Supplementary note: computed mutations in a nanobody against the Cu/Ag efflux protein CusF

The target was the Cu/Ag efflux protein CusF from Roseiarcus.

Target sequence: MRRLRPVAMAIVALGLATSLAGGQEATSGIFAGHGRVEAVAPGTGALTIVHDDIEGFMPAMEMMYKVKTPDLSRDLRPGDAIDFKIDASTYTVIQVTRVLGAK

Starting nanobody, numbered sequentially along the chain: QVQLVESGGGLAKPGGSLRLSCVATGTVSNIFLMGWYRQAPGKDRELVAEIFGRSRINYADSVKGRFTISRDDAKNAVYLQMSDLKSEDTAVYYCNIRMQSLVGGILDIGGYWGQGTRVTVSS

The predicted pose of the binder on its target:
Amino acid sequence: MRRLRPVAMAIVALGLATSLAGGQEATSGIFAGHGRVEAVAPGTGALTIVHDDIEGFMPAMEMMYKVKTPDLSRDLRPGDAIDFKIDASTYTVIQVTRVLGAK
Amino acid sequence: QVQLVESGGGLAKPGGSLRLSCVATGTVSNIFLMGWYRQAPGKDRELVAEIFGRSRINYADSVKGRFTISRDDAKNAVYLQMSDLKSEDTAVYYCNIRMQSLVGGILDIGGYWGQGTRVTVSS
Repeated sequence: MRRLRPVAMAIVALGLATSLAGGQEATSGIFAGHGRVEAVAPGTGALTIVHDDIEGFMPAMEMMYKVKTPDLSRDLRPGDAIDFKIDASTYTVIQVTRVLGAK
Repeated sequence: QVQLVESGGGLAKPGGSLRLSCVATGTVSNIFLMGWYRQAPGKDRELVAEIFGRSRINYADSVKGRFTISRDDAKNAVYLQMSDLKSEDTAVYYCNIRMQSLVGGILDIGGYWGQGTRVTVSS
């Protein structure tokens, strides 16, 4: 079994890993989500978010995400409701807005 | 540091049932994907069933209606109830999980495989 020059064979590309029937495939693109901050990691600002279903990317669940820059999460606190945008290929929040008055 | 232990394989007759179990032990954190794969002799490993998040379940077409996947978060376990077994279900079955961990502010995502449990269906 060759390693499939992983990449080369690959396909890809678009590759969405279609060699496995019914399996989860790699996802790319920017997705919008809504959720509640569970934690903000010191230093990096990584966010733990309990969020709603993000169609095409991640079902409703608790997930940890990187932030593009630490200032995106600087003023967030556990319990804050947020709307956010995620780069699915890197699991990185690229925009976030606190939703005031929500719980 | 995470180990997956599969159990429940064995010999069955066509039409029979088996229940596979997989328990994750060690430094287990946020598991967001749990699944079962199988590999028959001379074939590529293929997805059998998976749970993505808490509720998004996929089955391979060849097992729909016969197999049921479930998870127990308190035990960090995933199960595969196999019913109406057929000779083409003969394979080594592997548990797979993907999880996140956050150590010192650094997010890591890991995938882990069990060593496999053999299922043989013969008339």

All structures and all binding outcomes described here are the output of a structure prediction model; none was measured in an assay.

The first candidate combined three mutations in the nanobody, N30T/S101R/L107H. Computed scoring against the target placed it below the running best, which was kept. In the starting design, the side chain of Asn30 (CDR1) hydrogen-bonded to the backbone of target Glu62, Leu107 (CDR3) lay against Met64, Tyr65 and Lys66, and Ser101 made only slight contact with Met64. The model did not settle on a reliable pose for the candidate, so its new contacts cannot be read. One possible reason is that polar His107 suited the Met64 surface less well than leucine.

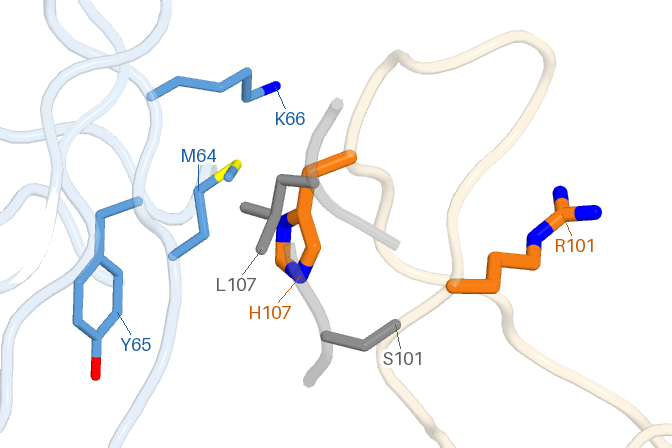
Close-up of L107H and S101R, with the old side chains in gray, the new ones in orange and target residues Met64, Tyr65 and Lys66 in blue. Dashes in these pictures mark polar contacts in a single prediction; some don't hold up in repeat predictions, and the text doesn't count them.

The second candidate was G53K/R56S/I109L. In silico, its affinity declined relative to the running best, which stayed in place. Arg56 (CDR2) had formed a salt bridge with target Asp53 and rested on Pro59, Gly53 had lightly touched Pro59 and Met61, and Ile109 (CDR3) had covered Tyr91. No dependable pose was obtained for the variant. Serine carries no charge to pair with Asp53, which may have contributed, although the three mutations were not separated.

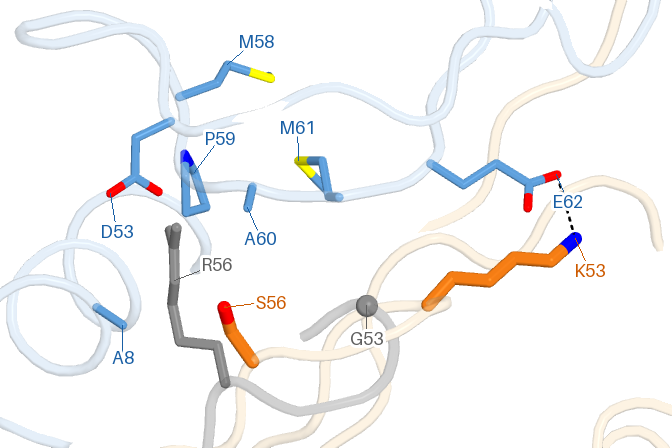
Close-up of R56S and G53K, with target residues including Asp53, Met58, Pro59 and Met61.

The third candidate was F32Y/L102V/I106T. In short, it was predicted to bind the target worse, and it was not carried forward. Phe32 (CDR1) had sat against target Met61 and Met63, Leu102 (CDR3) against Met64, and Ile106 had grazed Thr44. The variant's placement was too uncertain to show what replaced these contacts. The changes added polarity at positions 32 and 106 and shortened the side chain at 102, which may have weakened a largely hydrophobic contact.

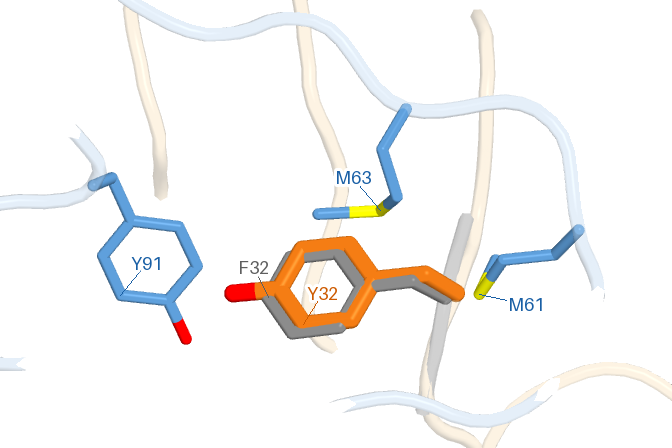
Close-up of F32Y, the variant laid onto the earlier design's pose, with target residues Met61, Met63 and Tyr91.

The next candidate carried a single mutation, N30P. Computed scoring placed it below the running best, which was retained. Here the change is isolated: Asn30 in CDR1 had used its side chain to hydrogen-bond to the backbone of target Glu62. Proline's side chain cannot form such a bond, and its rigid ring may also have disturbed the loop. The model gave no trustworthy pose with which to tell these effects apart.

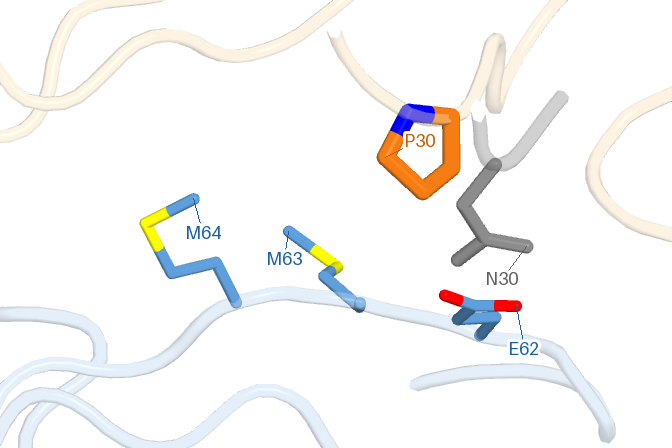
Close-up of N30P, with target residues Glu62, Met63 and Met64.

The following candidate was R56K/S101T/G105R/L107R. In silico, its affinity declined relative to the running best, and the mutations were dropped. Besides the contacts of Arg56, Ser101 and Leu107 already described, Gly105 (CDR3) had made a hydrogen bond through its backbone to target Thr44. None of these contacts could be followed, because the pose was unreliable. Lys56 kept the positive charge, so charge at that position does not explain the result; the two large, charged arginines in CDR3 are a more plausible cause.

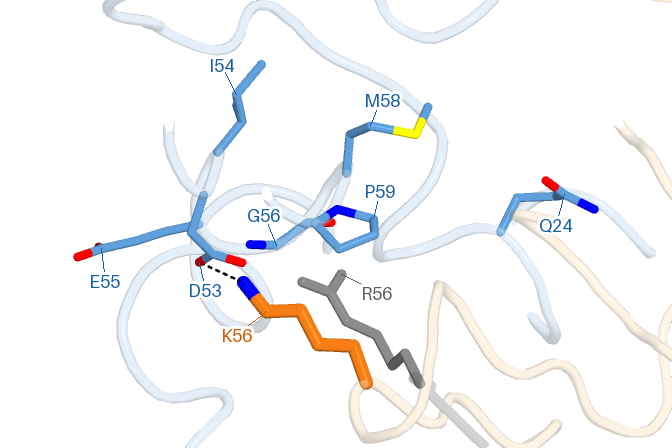
Close-up of R56K, with target residues including Asp53, Glu55, Met58 and Pro59.

The next candidate was E50K/F52Y/G105P/I106S. It was predicted to bind the target worse, and the running best was unchanged. Glu50 (CDR2) had made marginal contact with target Gln24, while Phe52, also in CDR2, had lain on Met58 and Pro59. The model reached no firm pose for the variant. Pro105 has no backbone N–H and is more rigid than glycine, which may have mattered beside Thr44, but the four changes cannot be ranked.

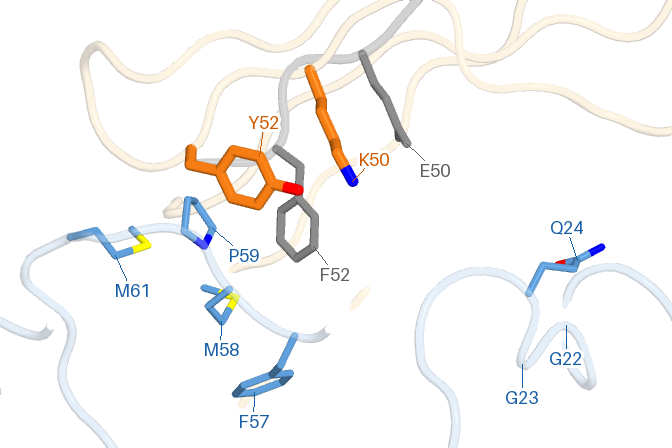
Close-up of F52Y and E50K, with target residues including Gln24, Met58, Pro59 and Met61.

A single mutation, G111D, followed. Computed scoring placed this candidate level with the running best, which was kept. Residue 111 lies in CDR3 and had no lasting contact with the target as either glycine or aspartate. A negative charge therefore appeared to be tolerated there, presumably because the position does little at the interface.

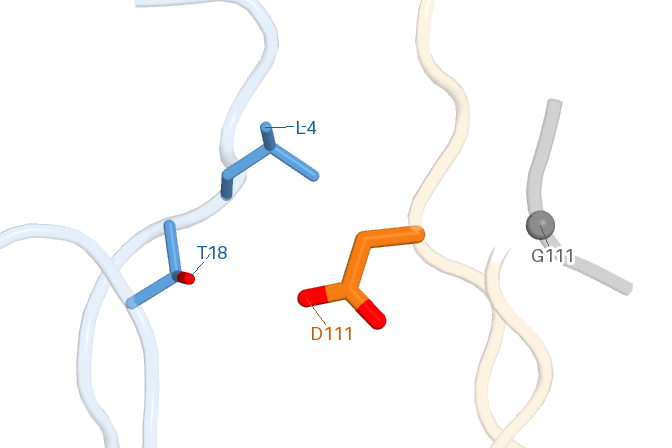
Close-up of G111D, with target residues Leu4 and Thr18.

The next candidate was I31N/N58L/L102G/I109Y. In silico, its affinity declined relative to the running best, and it was set aside. Ile31 (CDR1) and Asn58 (CDR2) had made no stable target contact, whereas Leu102 had covered Met64 and Ile109 had covered Tyr91. The variant's pose was not resolved with confidence. Gly102 has no side chain to place against Met64, which is a likely contributor, though not an isolated one.

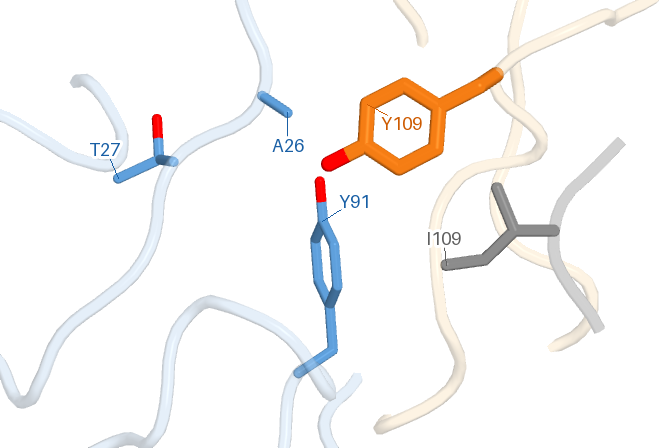
Close-up of I109Y, the variant laid onto the earlier design's pose, with target residues Ala26, Thr27 and Tyr91.

The next candidate carried L107Y alone. It was predicted to bind the target better, and it became the running best. Leu107 had contacted target Met64, Tyr65 and Lys66; Tyr107 contacted Met64, Lys66 and Tyr91, and its side chain hydrogen-bonded to the backbone of Met64. The pose shifted, bringing Phe32 onto Met58 and framework residue Tyr37 onto Gly22 and Gly23, while the Gly105 bond to Thr44 was lost. A plausible reading is that tyrosine's combination of ring and hydroxyl outweighed that loss.

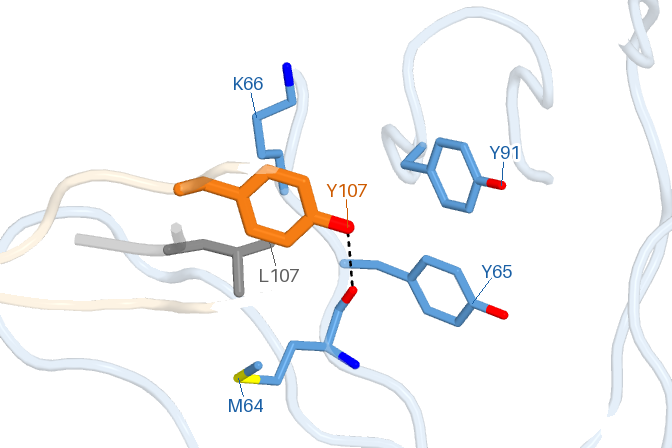
Close-up of L107Y, with target residues Met64, Tyr65, Lys66 and Tyr91.

On this Tyr107 background, F52V was tried alone. Computed scoring placed the candidate below the running best, which stayed as it was. Phe52 in CDR2 had reached target Gln24, Met58 and Pro59. Valine is smaller and lacks the aromatic ring, so it probably covered less of this patch, but the variant's pose was too uncertain to confirm that.

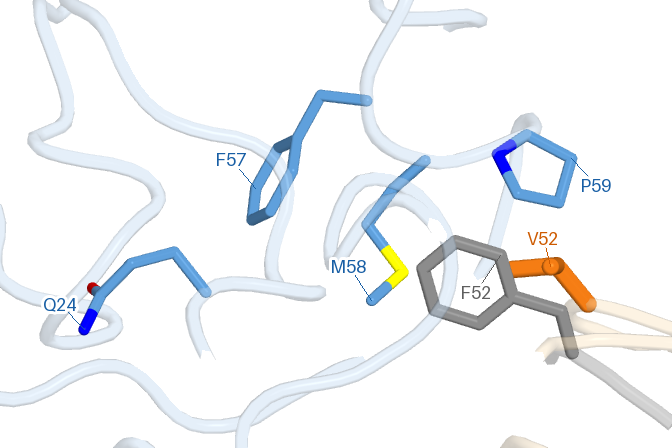
Close-up of F52V, with target residues Gln24, Phe57, Met58 and Pro59.

The next candidate was N30S/R56Y/Y107L/G111D, which returned position 107 to leucine. In silico, its affinity improved by a large margin over the running best, and all four mutations were carried forward. Ser30 no longer bonded to Glu62, and Tyr56 kept Pro59 but gave up the salt bridge with Asp53. Leu107 again covered Met64, Tyr65 and Lys66. The pose shifted: Phe32 now met Met58, Met63 and Tyr91, Leu102 gained Ala41, and Gly105 regained its backbone bond to Thr44. These rearranged contacts may account for the gain, but no single mutation can be credited.

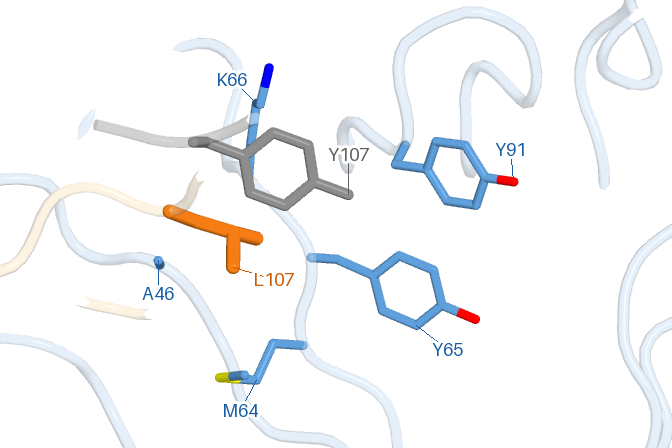
Close-up of Y107L, with target residues Ala46, Met64, Tyr65, Lys66 and Tyr91.

F52V was then tried alone on the new background. The candidate was predicted to bind the target about as well as the running best, and it was not adopted. Phe52 had touched target Met58 and Pro59, while Val52 kept only Pro59, and Gln100 (CDR3) lost its contact with Met63. Valine is still hydrophobic, which may be why so little changed.

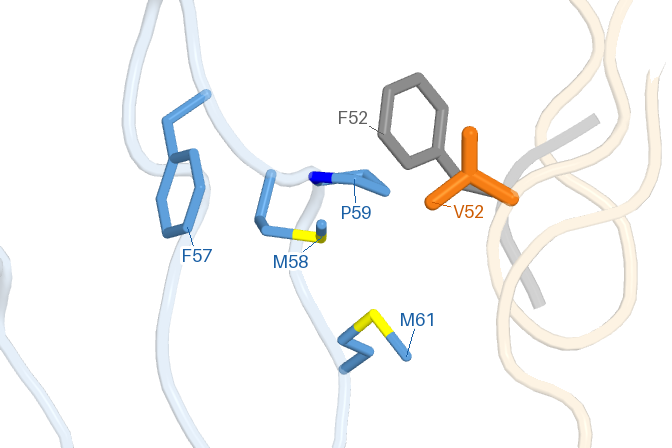
Close-up of F52V, with target residues Phe57, Met58, Pro59 and Met61.

The next candidate carried F32Q alone. Computed scoring placed it far below the running best, which was retained. Phe32 had been in contact with target Met58, Met63 and Tyr91. Glutamine is polar and has no aromatic ring, so it was probably a poor substitute among these residues. The model found no convincing pose for the variant.

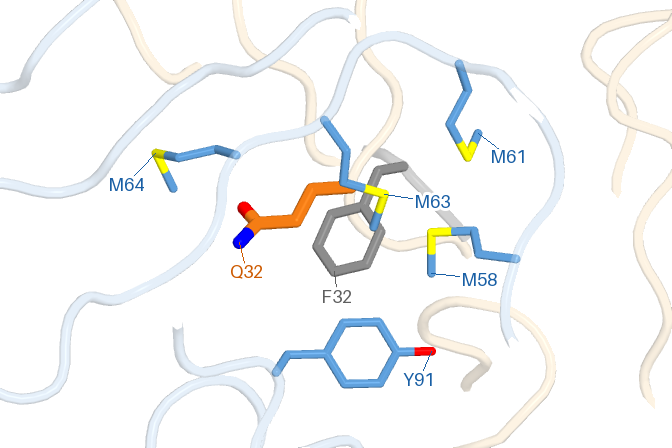
Close-up of F32Q, with target residues including Met58, Met63 and Tyr91.

The following candidate was F52Y/G53S/Y56T/L102F. In silico, its affinity fell far below that of the running best, and it was rejected. The contacts at the mutated positions were nevertheless maintained: Tyr52 on target Met58 and Pro59, Ser53 lightly on Met61, Thr56 on Pro59, and Phe102 on Ala41 and Met64. The pose shifted and Gly105 lost its bond to Thr44. Since L107Y had been favored despite the same loss, the contacts do not fully explain the size of this drop.

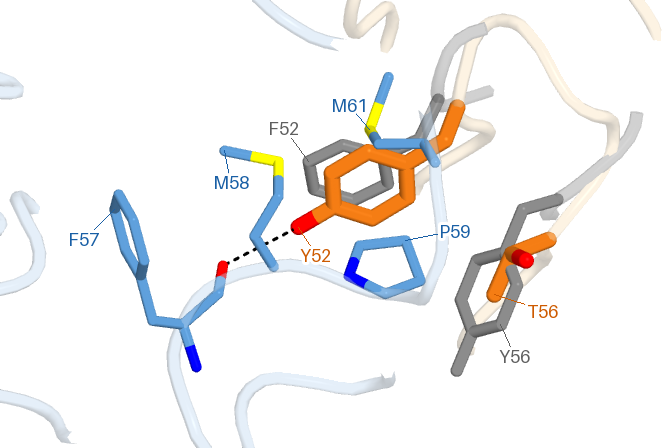
Close-up of F52Y and Y56T, with target residues Phe57, Met58, Pro59 and Met61.

The next candidate was Y56F/G105F/I106R. It was predicted to bind the target much worse, and the running best was kept. Tyr56 had rested on target Pro59, Gly105 had bonded to Thr44 through its backbone, and Ile106 had brushed Thr44. No reliable pose emerged. Two much bulkier side chains beside Thr44 may have been hard to accommodate, although Y56F was not tested separately.

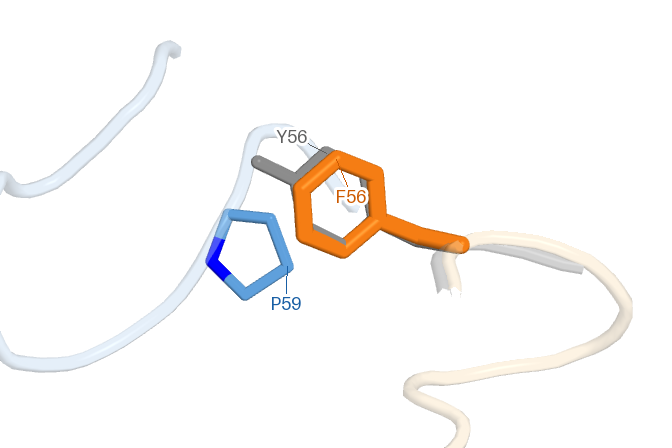
Close-up of Y56F, the variant laid onto the earlier design's pose, with target residue Pro59.

The next candidate was S30D/F52V/Y56R. Computed scoring placed it above the running best, and it became the new one. Asp30, like Ser30, had no stable target contact. Val52 kept both Met58 and Pro59, and Arg56 formed a salt bridge with target Asp53 while still resting on Pro59; Gln100 lost Met63. F52V alone had made little difference on this background, so the gain more likely came from the other two mutations or from the combination, with the recovered charge pairing one plausible cause.

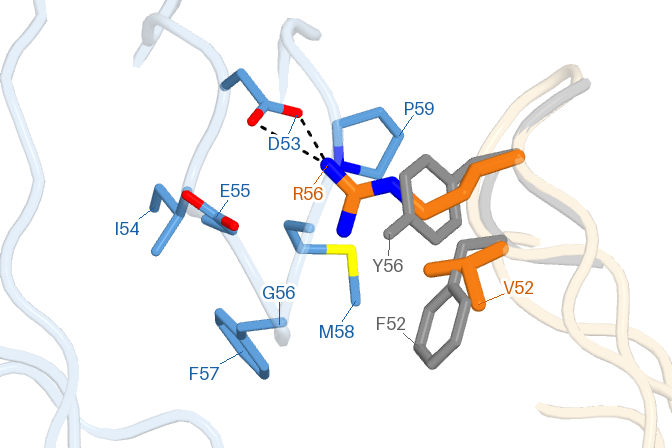
Close-up of Y56R and F52V, the old binder laid onto the new pose, with target residues including Asp53, Met58 and Pro59.

V28I was tried next, alone. In silico, the candidate's affinity was on par with the running best, which was not replaced. Residue 28 lies in CDR1 and had no lasting target contact before or after the mutation. The pose shifted somewhat, but adding one methylene group away from the interface would be expected to matter little.

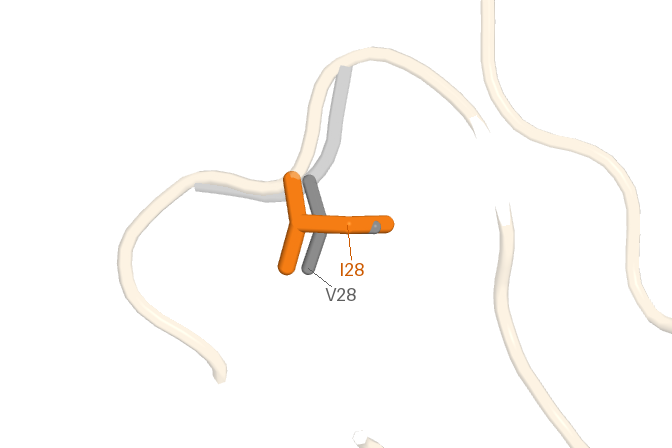
Close-up of V28I, the old binder laid onto the new pose, with no target residue close enough to be drawn.

The next candidate was F32I/R56L/Q100D/L107Y. It was predicted to bind the target much worse, and none of its mutations was kept. It replaced the aromatic ring at 32, the charge facing target Asp53, and Gln100, whose side chain had hydrogen-bonded to the backbone of Met64. The pose was not dependable. Loss of the positive charge at 56 may have contributed, but the effects are not separable; L107Y, favored earlier on its own, did not rescue this combination.

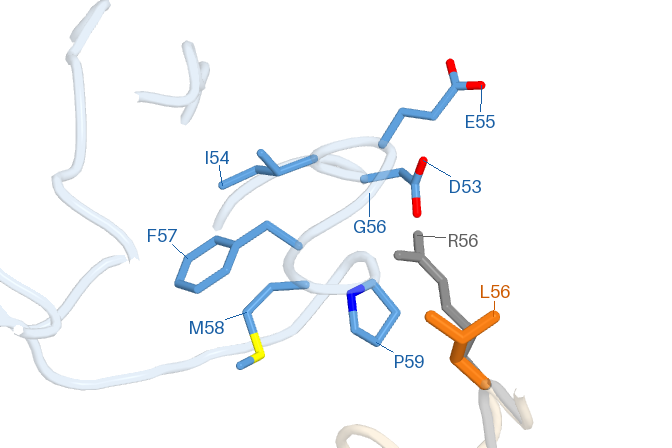
Close-up of R56L, the variant laid onto the earlier design's pose, with target residues including Asp53, Met58 and Pro59.

The next candidate was V52T/L102Q/G105E/L107F. Computed scoring placed it far below the running best, which was kept. Thr52 retained target Pro59 but not Met58, Gln102 lost both Ala41 and Met64, and Glu105 only grazed Thr44 where Gly105 had hydrogen-bonded. Arg56 also lost its contact with Pro59. Phe107 still covered Met64, Tyr65 and Lys66, so the decline probably arose elsewhere, perhaps from the added polarity at 52 and 102.

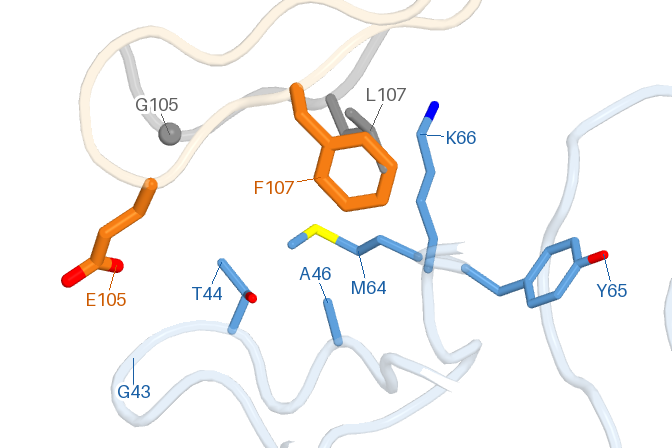
Close-up of L107F and G105E, the old binder laid onto the new pose, with target residues including Thr44, Met64, Tyr65 and Lys66.

The overall best was therefore the S30D/F52V/Y56R candidate, predicted to bind far better than the starting nanobody. It differs from the start by N30D, F52V and G111D, with Arg56 and Leu107 as they were originally.

Final sequence: QVQLVESGGGLAKPGGSLRLSCVATGTVSDIFLMGWYRQAPGKDRELVAEIVGRSRINYADSVKGRFTISRDDAKNAVYLQMSDLKSEDTAVYYCNIRMQSLVGGILDIGDYWGQGTRVTVSS

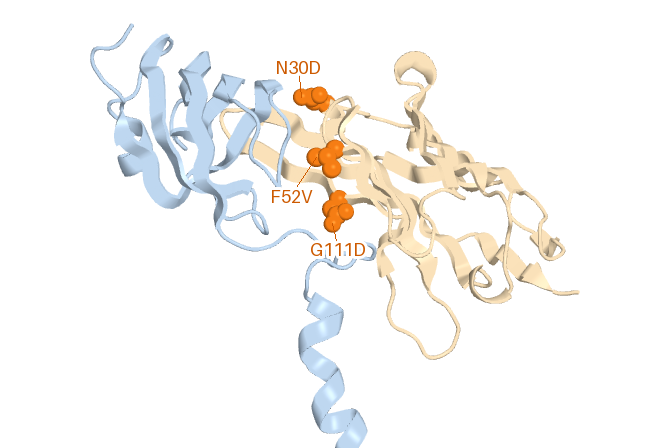
The whole final complex, with the target in pale blue, the binder in pale orange and the side chains that differ from the start as orange spheres.

Taken together, the predictions favor a mostly hydrophobic binder surface with a few well-placed polar contacts. Position 32 calls for an aromatic side chain, phenylalanine, against target Met58, Met63 and Tyr91; glutamine alone was strongly disfavored, and tyrosine and isoleucine appeared only in losing combinations. Position 52 should be hydrophobic to cover Met58 and Pro59. Phenylalanine and valine both served, depending on the background.

At position 56, arginine can pair with Asp53 and rest on Pro59. Tyrosine also occurred in a favored design, so the charge is helpful rather than proven essential. In CDR3, leucine at 102 suits Ala41 and Met64, and leucine at 107 suits Met64, Tyr65 and Lys66. Tyrosine at 107 was favored once on its own, whereas histidine and arginine there appeared only in losing combinations. Ile109 covers Tyr91, Arg98 hydrogen-bonds to Tyr91, and the side chain of Gln100 reaches the backbone of Met64; these three are best left alone, though their importance was not isolated.

Gly105 is best kept small beside Thr44: arginine, proline, phenylalanine and glutamate all came in losing combinations, so the warning is consistent but not proven. At position 30, proline should be avoided, while serine and aspartate were accepted in favored designs without touching the target. Positions 28 and 111 tolerated the single changes tried and offer little obvious leverage.